Researcher: The surface this antibody Fv covers is a patch of strands and loops on a lipocalin-like domain-containing protein from Bacteroidota.

The target sequence is: MKKFLLTALIVFASTAGYAQKIDVDKDSGLITVDGRSYAKLIKENAPGQLGINKNFTITNLAGDELLYFVFTQEPERNRMGYETGKILTYYTLNFINSGGTGRRNGTMRAGGAAKLVAKNKLIVDGQIDPAAEKKFLLKYRNR

The starting design is: VH: EVQLVESGGGLVKPGGSLKLSCTASGFTFSKAAMSWVRQTPEKRLEWVAFINDEGDDKYYPDTVKGRFTISRDNAENTLYLQMSSLKSEDTAIYYCARYHDMKLAYWGLGTTLTVSS VL: DIQMTQSPSSLSASLGGRVTITCKASQDISLYLAWYQHKPGKGPRLLIHYASHLAPGIPSRFSGSGSGRDYSFSISNLEPEDVATYYCLQEWNSLSFGAGTKLELK

Predicted structure:
Amino acid sequence: MKKFLLTALIVFASTAGYAQKIDVDKDSGLITVDGRSYAKLIKENAPGQLGINKNFTITNLAGDELLYFVFTQEPERNRMGYETGKILTYYTLNFINSGGTGRRNGTMRAGGAAKLVAKNKLIVDGQIDPAAEKKFLLKYRNR
Amino acid sequence: EVQLVESGGGLVKPGGSLKLSCTASGFTFSKAAMSWVRQTPEKRLEWVAFINDEGDDKYYPDTVKGRFTISRDNAENTLYLQMSSLKSEDTAIYYCARYHDMKLAYWGLGTTLTVSS
Amino acid sequence: DIQMTQSPSSLSASLGGRVTITCKASQDISLYLAWYQHKPGKGPRLLIHYASHLAPGIPSRFSGSGSGRDYSFSISNLEPEDVATYYCLQEWNSLSFGAGTKLELK
């Protein structure tokens, strides 16, 4: 009882007292959540501008590819089809097994991509959780 | 106002070394990728080196690879170019340039390197 | 390496006139093409990025167009301040500049 309560309080205090610590190892791409191995991230240069922007591939720990983050840049067009003078910058998110797609506006680093995956609990037991994906795509739909 | 001020140019003999500096102000230096670009006496522009905002991605053209090293000190808002094994063809005006919204948009006035016997 | 062929190497034109400069890439650069103005004693000035998009504060008398390997840059209503050398830059893979076009007024 005391040992279990102490362990539970430490876990609760760690979880309630700090945001989950999500890290990406720059060399291996290992994503950890509170120090525990969660998934892996492969970083590759997106085309253009010396690879300032990156594409990301999220894998499970076995290396199976689960999700692509594809950097996209295009001219903004109004409803008449004319360019507005702005350049739209976003990531297209492609869920490999389901074919589901999402969109996240702006630029992103590897740490941001890892946080999106881990905070939304997209991977359970080495696979994309279908319920988590559905909830995620309602928030990050490409409309 | 964005300012980029290059310094450290001069006259160097072939085979020599020189380190250029670029002091930045008017923007968050630690969030900006940077390049060095040079203008030759023939008025050609040549990209020389690239460094990302964190300093962990560096790229060079083959013409300078192995001889030039780009680096940055984000605490001092300073970009560097260490040049070694200098050749006469390295004679140029060297510009520090900043990326903004993925555009190589802000440039300094340049510092002149002359490599001559 | 992507080679950029810029034409012409020099131009002479009258105030109020229009000039056009072209750049051809050795391969498709997918609109990753910028245009710069350069005056002696100053740093290059970005005019156009992503082939056709004006940089902030650049007047609309500057324009760019093109796709694939073939790109054009034009200045209309030429003013004395436009005397400069103009360069294209491809940003698709590595960075490569055109050889430049020196613009003078008649």
């Amino acid at each position: 009882m005391k040992k279990f309560l102490l362990t539970a309080l430490i876990v609760f205090a760690s979880t309630a007292g700090y945001a989950q610590k999500i890290d990406v190892d720059k060399d291996s791409g290992l994503i950890t959540v509170d120090g525990r191995s969660y998934a892996k991230l492969i970083k590759e240069n997106a085309p253009g501008q010396l690879g300032i922007n990156k594409n990301f591939t999220i894998t499970n720990l076995a290396g199976d590819e689960l999700l692509y983050f594809v950097f996209t840049q295009e001219p903004e067009r109004n409803r008449m089809g004319y360019e507005t003078g702005k350049i739209l910058t976003y990531y297209t998110l492609n869920f490999i097994n389901s074919g589901g797609t999402g969109r996240r506006n702006g630029t992103m680093r590897a740490g941001g991509a890892a946080k999106l995956v881990a905070k939304n609990k997209l991977i359970v037991d080495g696979q994309i959780d279908p319920a988590a994906e559905k909830k995620f795509l309602l928030k990050y739909r490409n409309r | 106002e964005v300012q980029l001020v290059e310094s450290g140019g001069g006259l160097v003999k072939p085979g020599g070394s020189l380190k250029l500096s670029c002091t930045a102000s008017g923007f968050t230096f630690s969030k900006a990728a940077m390049s060095w670009v040079r203008q030759t006496p023939e008025k050609r522009l040549e990209w020389v080196a690239f460094i990302n905002d964190e300093g962990d991605d560096k790229y060079y053209p083959d013409t300078v690879k192995g001889r030039f090293t780009i680096s940055r000190d984000n605490a001092e808002n300073t970009l560097y170019l260490q040049m070694s094994s200098l050749k006469s063809e390295d004679t140029a005006i060297y510009y520090c340039a900043r990326y903004h919204d993925m555009k190589l948009a802000y440039w300094g006035l340049g510092t002149t390197l002359t490599v001559s016997s | 390496d992507i080679q950029m062929t810029q034409s012409p190497s020099s131009l002479s034109a009258s105030l109020g006139g229009r000039v056009t400069i072209t750049c051809k890439a050795s391969q498709d650069i997918s609109l990753y093409l910028a245009w710069y103005q350069h005056k002696p004693g100053k740093g290059p000035r970005l005019l156009i990025h992503y082939a056709s998009h004006l940089a902030p504060g650049i007047p609309s008398r500057f324009s760019g167009s093109g796709s694939g390997r073939d790109y054009s840059f034009s200045i209309s209503n030429l003013e004395p301040e436009d005397v400069a050398t103009y360069y294209c830059l491809q940003e698709w893979n590595s960075l490569s500049f055109g050889a430049g076009t020196k613009l003078e007024l008649k």

How do they meet?

Modeller: Every structure and effect here is predicted, with no measured binding data involved. Numbering runs sequentially along each chain, rather than by an antibody scheme. Both antibody chains surround the target loop from Pro47 to Ile52. Light-chain CDR-L2 lies over target Gln73, Pro75 and Ile87, while acidic residues in heavy-chain CDR-H2 pair with target Lys26, Lys54 and Arg109. Each variant is compared with the reference, the best design so far.

Researcher: Does light-chain His53→Phe bind better or worse than the start?

Modeller: Better; predicted binding improves, and this becomes the reference. The CDR-L2 residue gives up a hydrogen bond to target Glu83, keeps Gly85 and Ile87, and adds Lys86. Light-chain Tyr50 also settles against target Gln73. Broader nonpolar contact seems to outweigh the lost bond.

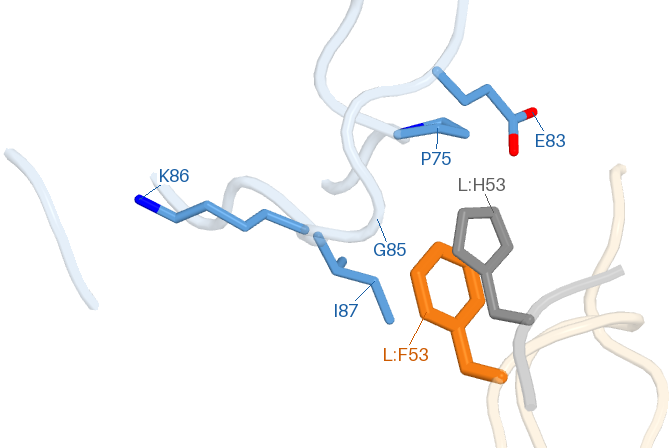
Light-chain His53→Phe, with the old side chain gray, the new one orange, and target Glu83, Gly85, Lys86 and Ile87 blue. In every panel, a dashed line is a polar contact in that particular model; the description keeps to bonds found in a majority of the models.

Researcher: With light-chain Tyr50→Met and Glu91→Ser, does the binder hold on differently?

Modeller: Yes, it loses much of its predicted hold. In the reference, light-chain Tyr50 hydrogen-bonds to the target Gln73 backbone and covers Pro75 and Ile87, while light-chain Glu91 lies against target Gln49. The variant cannot be placed reliably, so its contacts and each mutation's share are unknown.

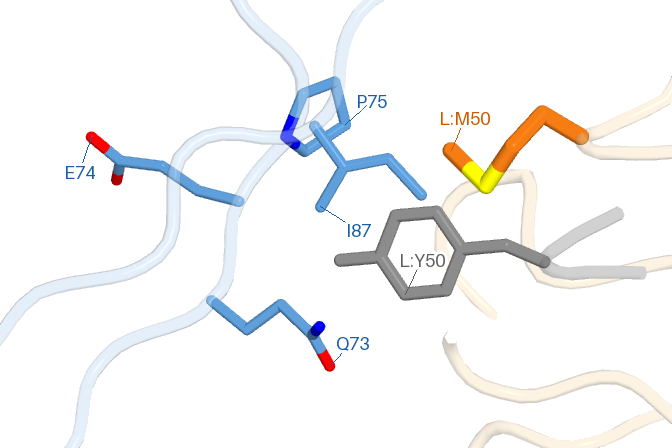
Light-chain Tyr50→Met beside target Gln73, Pro75 and Ile87.

Researcher: Are heavy-chain Phe50→Trp and Tyr59→Phe, with light-chain Glu91→Ala, an improvement?

Modeller: No, a large predicted step backward, with no dependable pose. Tryptophan may crowd target Leu50 and Ile52, phenylalanine lacks the hydroxyl that bonds to target Asn45, and alanine offers target Gln49 less surface. Any of these could contribute.

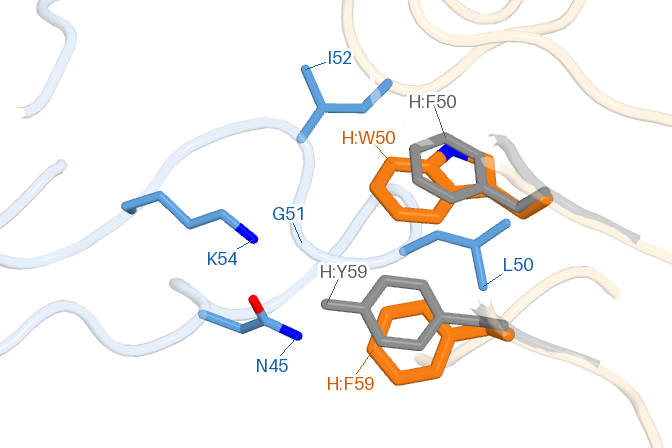
Heavy-chain Tyr59→Phe and Phe50→Trp, laid onto the earlier pose, near target Asn45, Leu50 and Ile52.

Researcher: Is light-chain Trp92→Tyr better or worse?

Modeller: Neither; predicted binding is about the same, so tryptophan stays. This CDR-L3 position keeps its backbone bond to target Gly48 but loses Pro47, which light-chain Tyr32 picks up. Elsewhere, hydrogen bonds to target Gln49 and Gln73 disappear as packing shifts, so gains and losses may cancel.

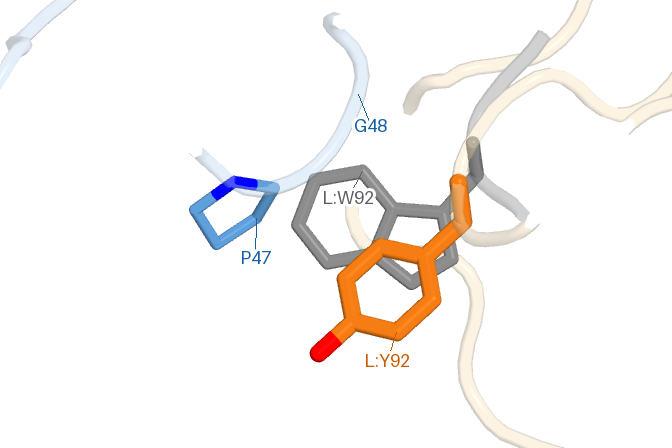
Light-chain Trp92→Tyr beside target Pro47 and Gly48.

Researcher: Do heavy-chain Ala33→His and Met102→Gln change the hold?

Modeller: Yes, it is predicted to hold on better, and both carry forward. Histidine in CDR-H1 rests on target Ile52, as alanine does. Glutamine in CDR-H3 keeps the backbone bond to target Gln49 and adds a hydrogen bond to Asn53. An amide plausibly suits that polar spot, though neither mutation is tested alone.

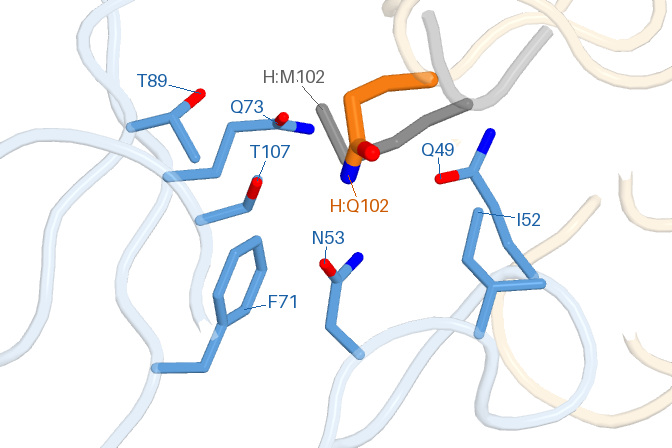
Heavy-chain Met102→Gln among target Gln49, Ile52 and Asn53.

Researcher: Does heavy-chain Gln102→Val with light-chain Tyr50→Ser improve on that?

Modeller: No, the prediction is a major setback. Valine touches target Gln49 and Ile52 but loses both of glutamine's hydrogen bonds. Serine only grazes target Ile87, where tyrosine also spans Gln73 to Pro75. Light-chain Glu91 loses a bond to target Gln49 too, so the damage may come from both sites.

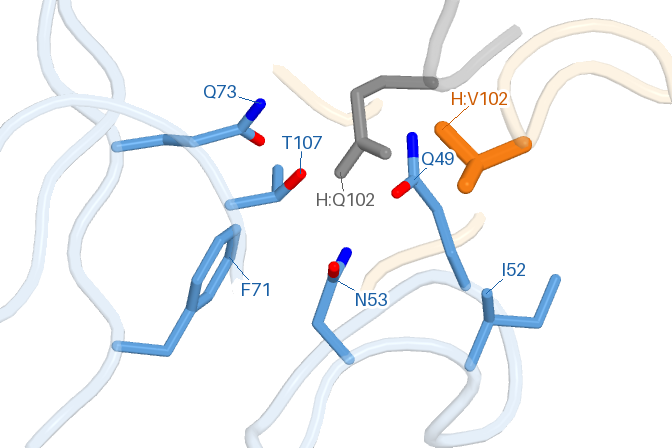
Heavy-chain Gln102→Val among target Gln49, Ile52 and Asn53.

Researcher: I'm considering light-chain Tyr50→Phe with Phe53→Val. Better or worse?

Modeller: Neither; computed binding is similar, and the reference stands. Phenylalanine loses the bond to the target Gln73 backbone but still contacts Gln73 and Ile87, while valine keeps only Ile87. The ring may matter more than its hydroxyl, though the contacts don't explain why this smaller footprint is tolerated.

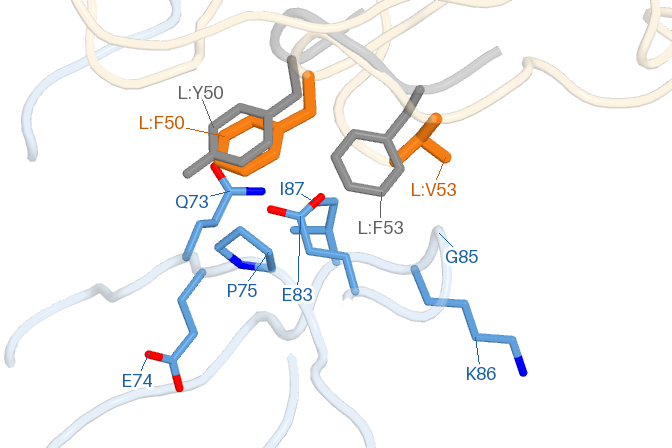
Light-chain Tyr50→Phe and Phe53→Val near target Gln73, Pro75 and Ile87.

Researcher: If we swap in heavy-chain Lys31→His, Phe50→Tyr and Tyr99→Ser, does the hold change?

Modeller: Yes, the modelled hold weakens sharply, and no trustworthy pose emerges. In the reference, heavy-chain Lys31 skims target Arg109, and heavy-chain Tyr99 skims target Leu50 and Ile52. Heavy-chain Phe50 sits against that nonpolar pair, where a hydroxyl might be unwelcome, but the three effects cannot be separated.

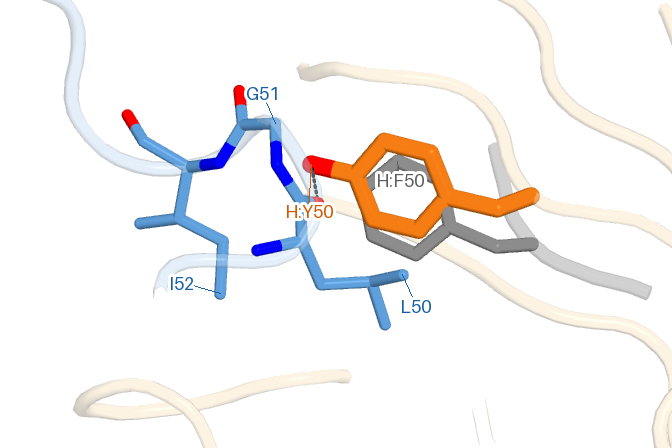
Heavy-chain Phe50→Tyr beside target Leu50, Gly51 and Ile52.

Researcher: Are heavy-chain Ser35→Leu, Asp57→Ser and Gln102→Arg an improvement?

Modeller: Yes, a predicted improvement, and all three enter the reference. Arginine keeps the backbone bond to target Gln49, trades the Asn53 bond for bonds to Gln49 and Gln73, and lies along both and Phe71. Its length and polar tip seem suited to bridging them. Leucine, like the serine it replaces, only brushes target Leu50, while heavy-chain Tyr99 gains contact with target Gln49. Removing the aspartate costs a salt bridge to target Lys54.

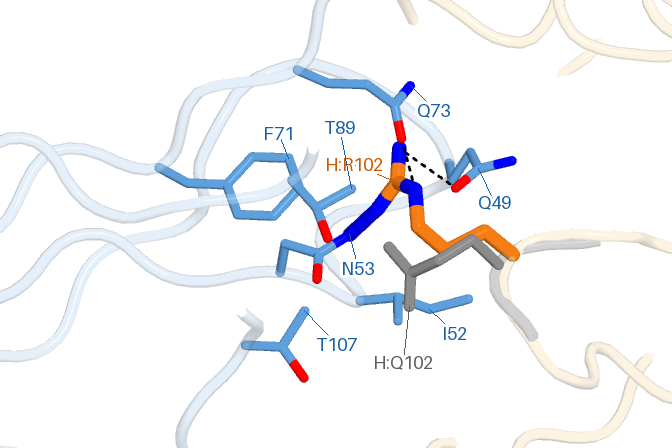
Heavy-chain Gln102→Arg among target Gln49, Phe71 and Gln73.

Researcher: Does heavy-chain Phe50→Trp with light-chain Tyr50→His and Phe53→Tyr bind better or worse?

Modeller: Far worse; predicted binding drops, and the placement is uncertain. The original rings cover target Leu50 and Ile52 on one side and the Pro75 and Ile87 patch on the other. Every replacement is aromatic, so ring size or polarity probably matters at one or more of these positions.

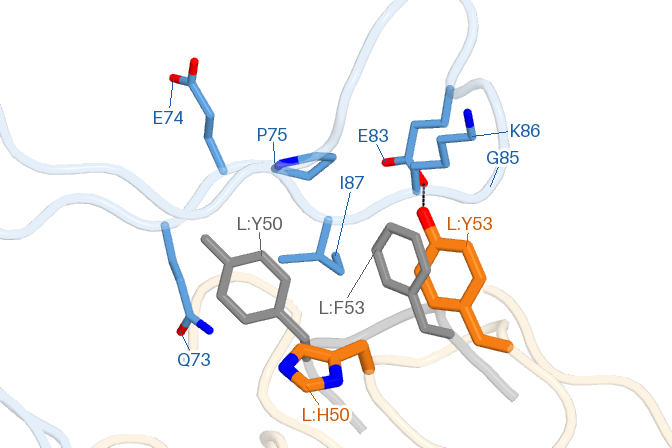
Light-chain Phe53→Tyr and Tyr50→His near target Gln73, Pro75, Glu83 and Ile87.

Researcher: Does light-chain Tyr50→Asp alone alter the hold?

Modeller: Yes, much of the predicted hold goes, along with any reliable pose. A short carboxylate replaces a ring spanning target Gln73, Glu74, Pro75 and Ile87. Lost packing is a likely cause, perhaps compounded by negative charge near Glu74.

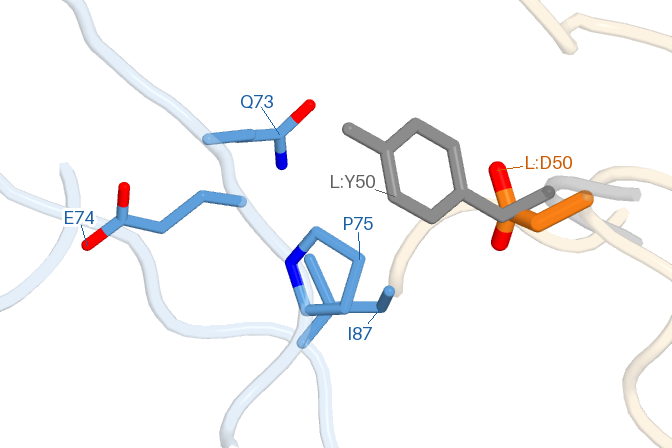
Light-chain Tyr50→Asp beside target Gln73, Glu74, Pro75 and Ile87.

Researcher: Do light-chain Tyr32→Thr, Tyr50→Asn and Ser94→Phe improve on the reference?

Modeller: No, a long step backward in the predictions. One ring is removed from target Gly48 and Gln49, another from the Pro75 patch, and bulk is added where serine just reaches target Leu50. Without a credible pose, the cause stays unresolved.

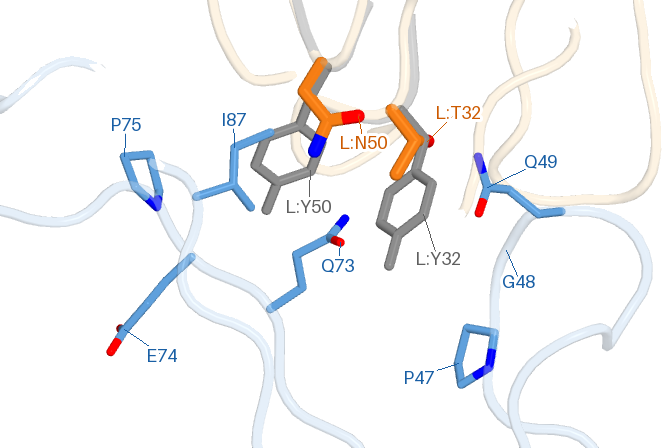
Light-chain Tyr50→Asn and Tyr32→Thr, laid onto the earlier pose, near target Gly48, Gln49, Gln73 and Pro75.

Researcher: Is the heavy-chain reversion Leu35→Ser better or worse?

Modeller: Worse; expected binding drops, so leucine stays. Its faint contact with target Leu50 disappears, and heavy-chain Tyr99 comes away from target Gln49. This isolates a contribution from leucine, which may work by supporting neighbouring side chains.

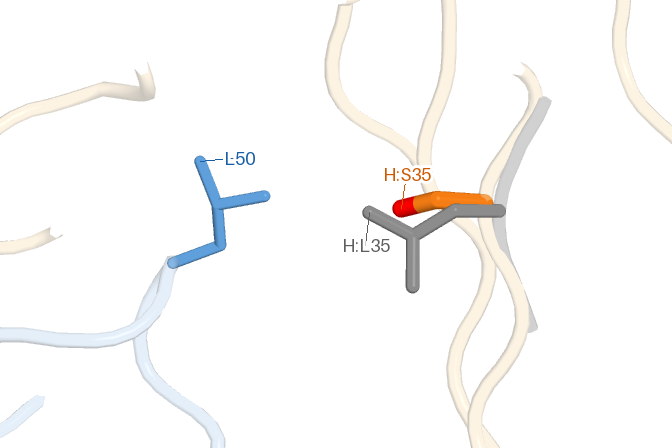
Heavy-chain Leu35→Ser near target Leu50.

Researcher: With light-chain Ser94→Gln, does it hold on any differently?

Modeller: Not really; the computed hold is much as before, and serine is kept. Both side chains merely graze target Leu50, so glutamine apparently finds nothing useful to reach.

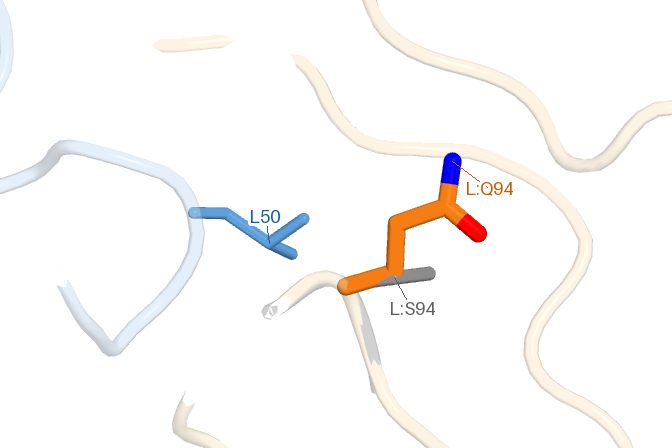
Light-chain Ser94→Gln near target Leu50.

Researcher: Are heavy-chain Glu54→Lys and Arg102→Phe, with light-chain Phe53→Tyr, an improvement?

Modeller: No, a large predicted decline. Phenylalanine still contacts target Gln49, Phe71 and Gln73 and adds Thr89, but makes none of arginine's hydrogen bonds. Tyrosine bonds to target Glu83 while losing Pro75, Lys86 and Ile87. Lysine puts positive charge near target Arg109, which glutamate touches only lightly. Packing elsewhere on target Gln49, Leu50 and Pro75 also thins, and no single mutation can take the blame.

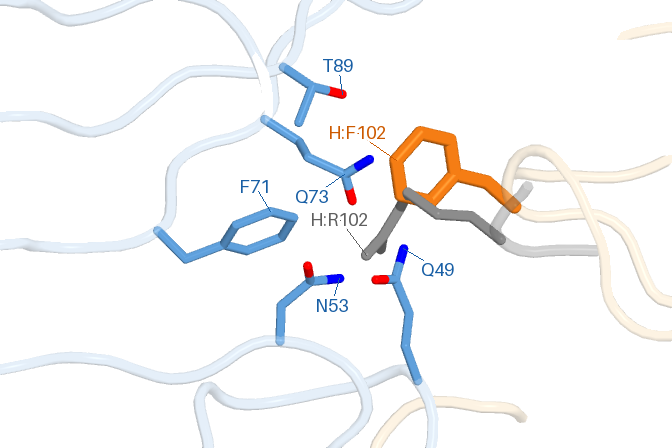
Heavy-chain Arg102→Phe among target Gln49, Phe71, Gln73 and Thr89.

Researcher: Which design is best overall?

Modeller: The one carrying light-chain His53→Phe and heavy-chain Ala33→His, Ser35→Leu, Asp57→Ser and Met102→Arg. It is predicted to bind far better than the start, with a confidently modelled interface.

Its sequence is: VH: EVQLVESGGGLVKPGGSLKLSCTASGFTFSKAHMLWVRQTPEKRLEWVAFINDEGDSKYYPDTVKGRFTISRDNAENTLYLQMSSLKSEDTAIYYCARYHDRKLAYWGLGTTLTVSS VL: DIQMTQSPSSLSASLGGRVTITCKASQDISLYLAWYQHKPGKGPRLLIHYASFLAPGIPSRFSGSGSGRDYSFSISNLEPEDVATYYCLQEWNSLSFGAGTKLELK

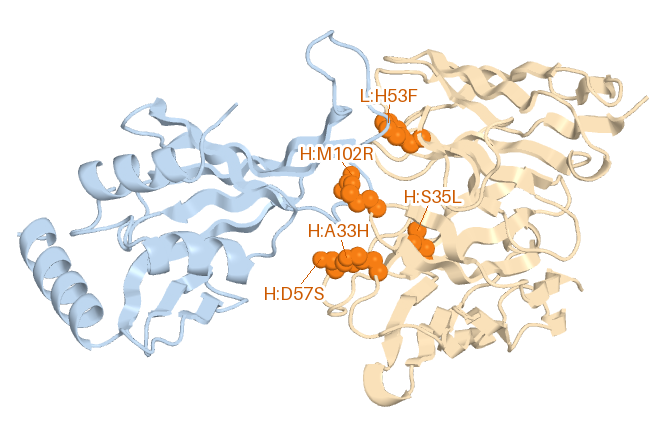
The final complex, with the target pale blue, the binder pale orange, and side chains that differ from the start as orange spheres.

Researcher: What does this target want from a binder?

Modeller: The predictions favor nonpolar cover for target Leu50 and Ile52, supplied by heavy-chain Trp47, Phe50, Tyr59 and Tyr99 and light-chain Leu95, with heavy-chain His33 alongside and Leu35 in apparent support. Light-chain Glu91 and Trp92 bond to that loop's backbone, and heavy-chain Asp53 pairs with target Arg109.

At heavy-chain 102, they favor designs with a long hydrogen-bonding side chain reaching target Gln49 and Gln73, although that position never changes alone. Over target Pro75 and Ile87, they favor light-chain Tyr50 and Phe53, with phenylalanine and valine, respectively, a comparable pair.

They argue against aspartate at light-chain 50 and serine at heavy-chain 35. Less certainly, because the mutations come in groups, they discourage other small or non-aromatic residues at light-chain 50, larger or more polar rings at heavy-chain 50, tyrosine at light-chain 53, shortening light-chain Glu91, and valine or phenylalanine at heavy-chain 102.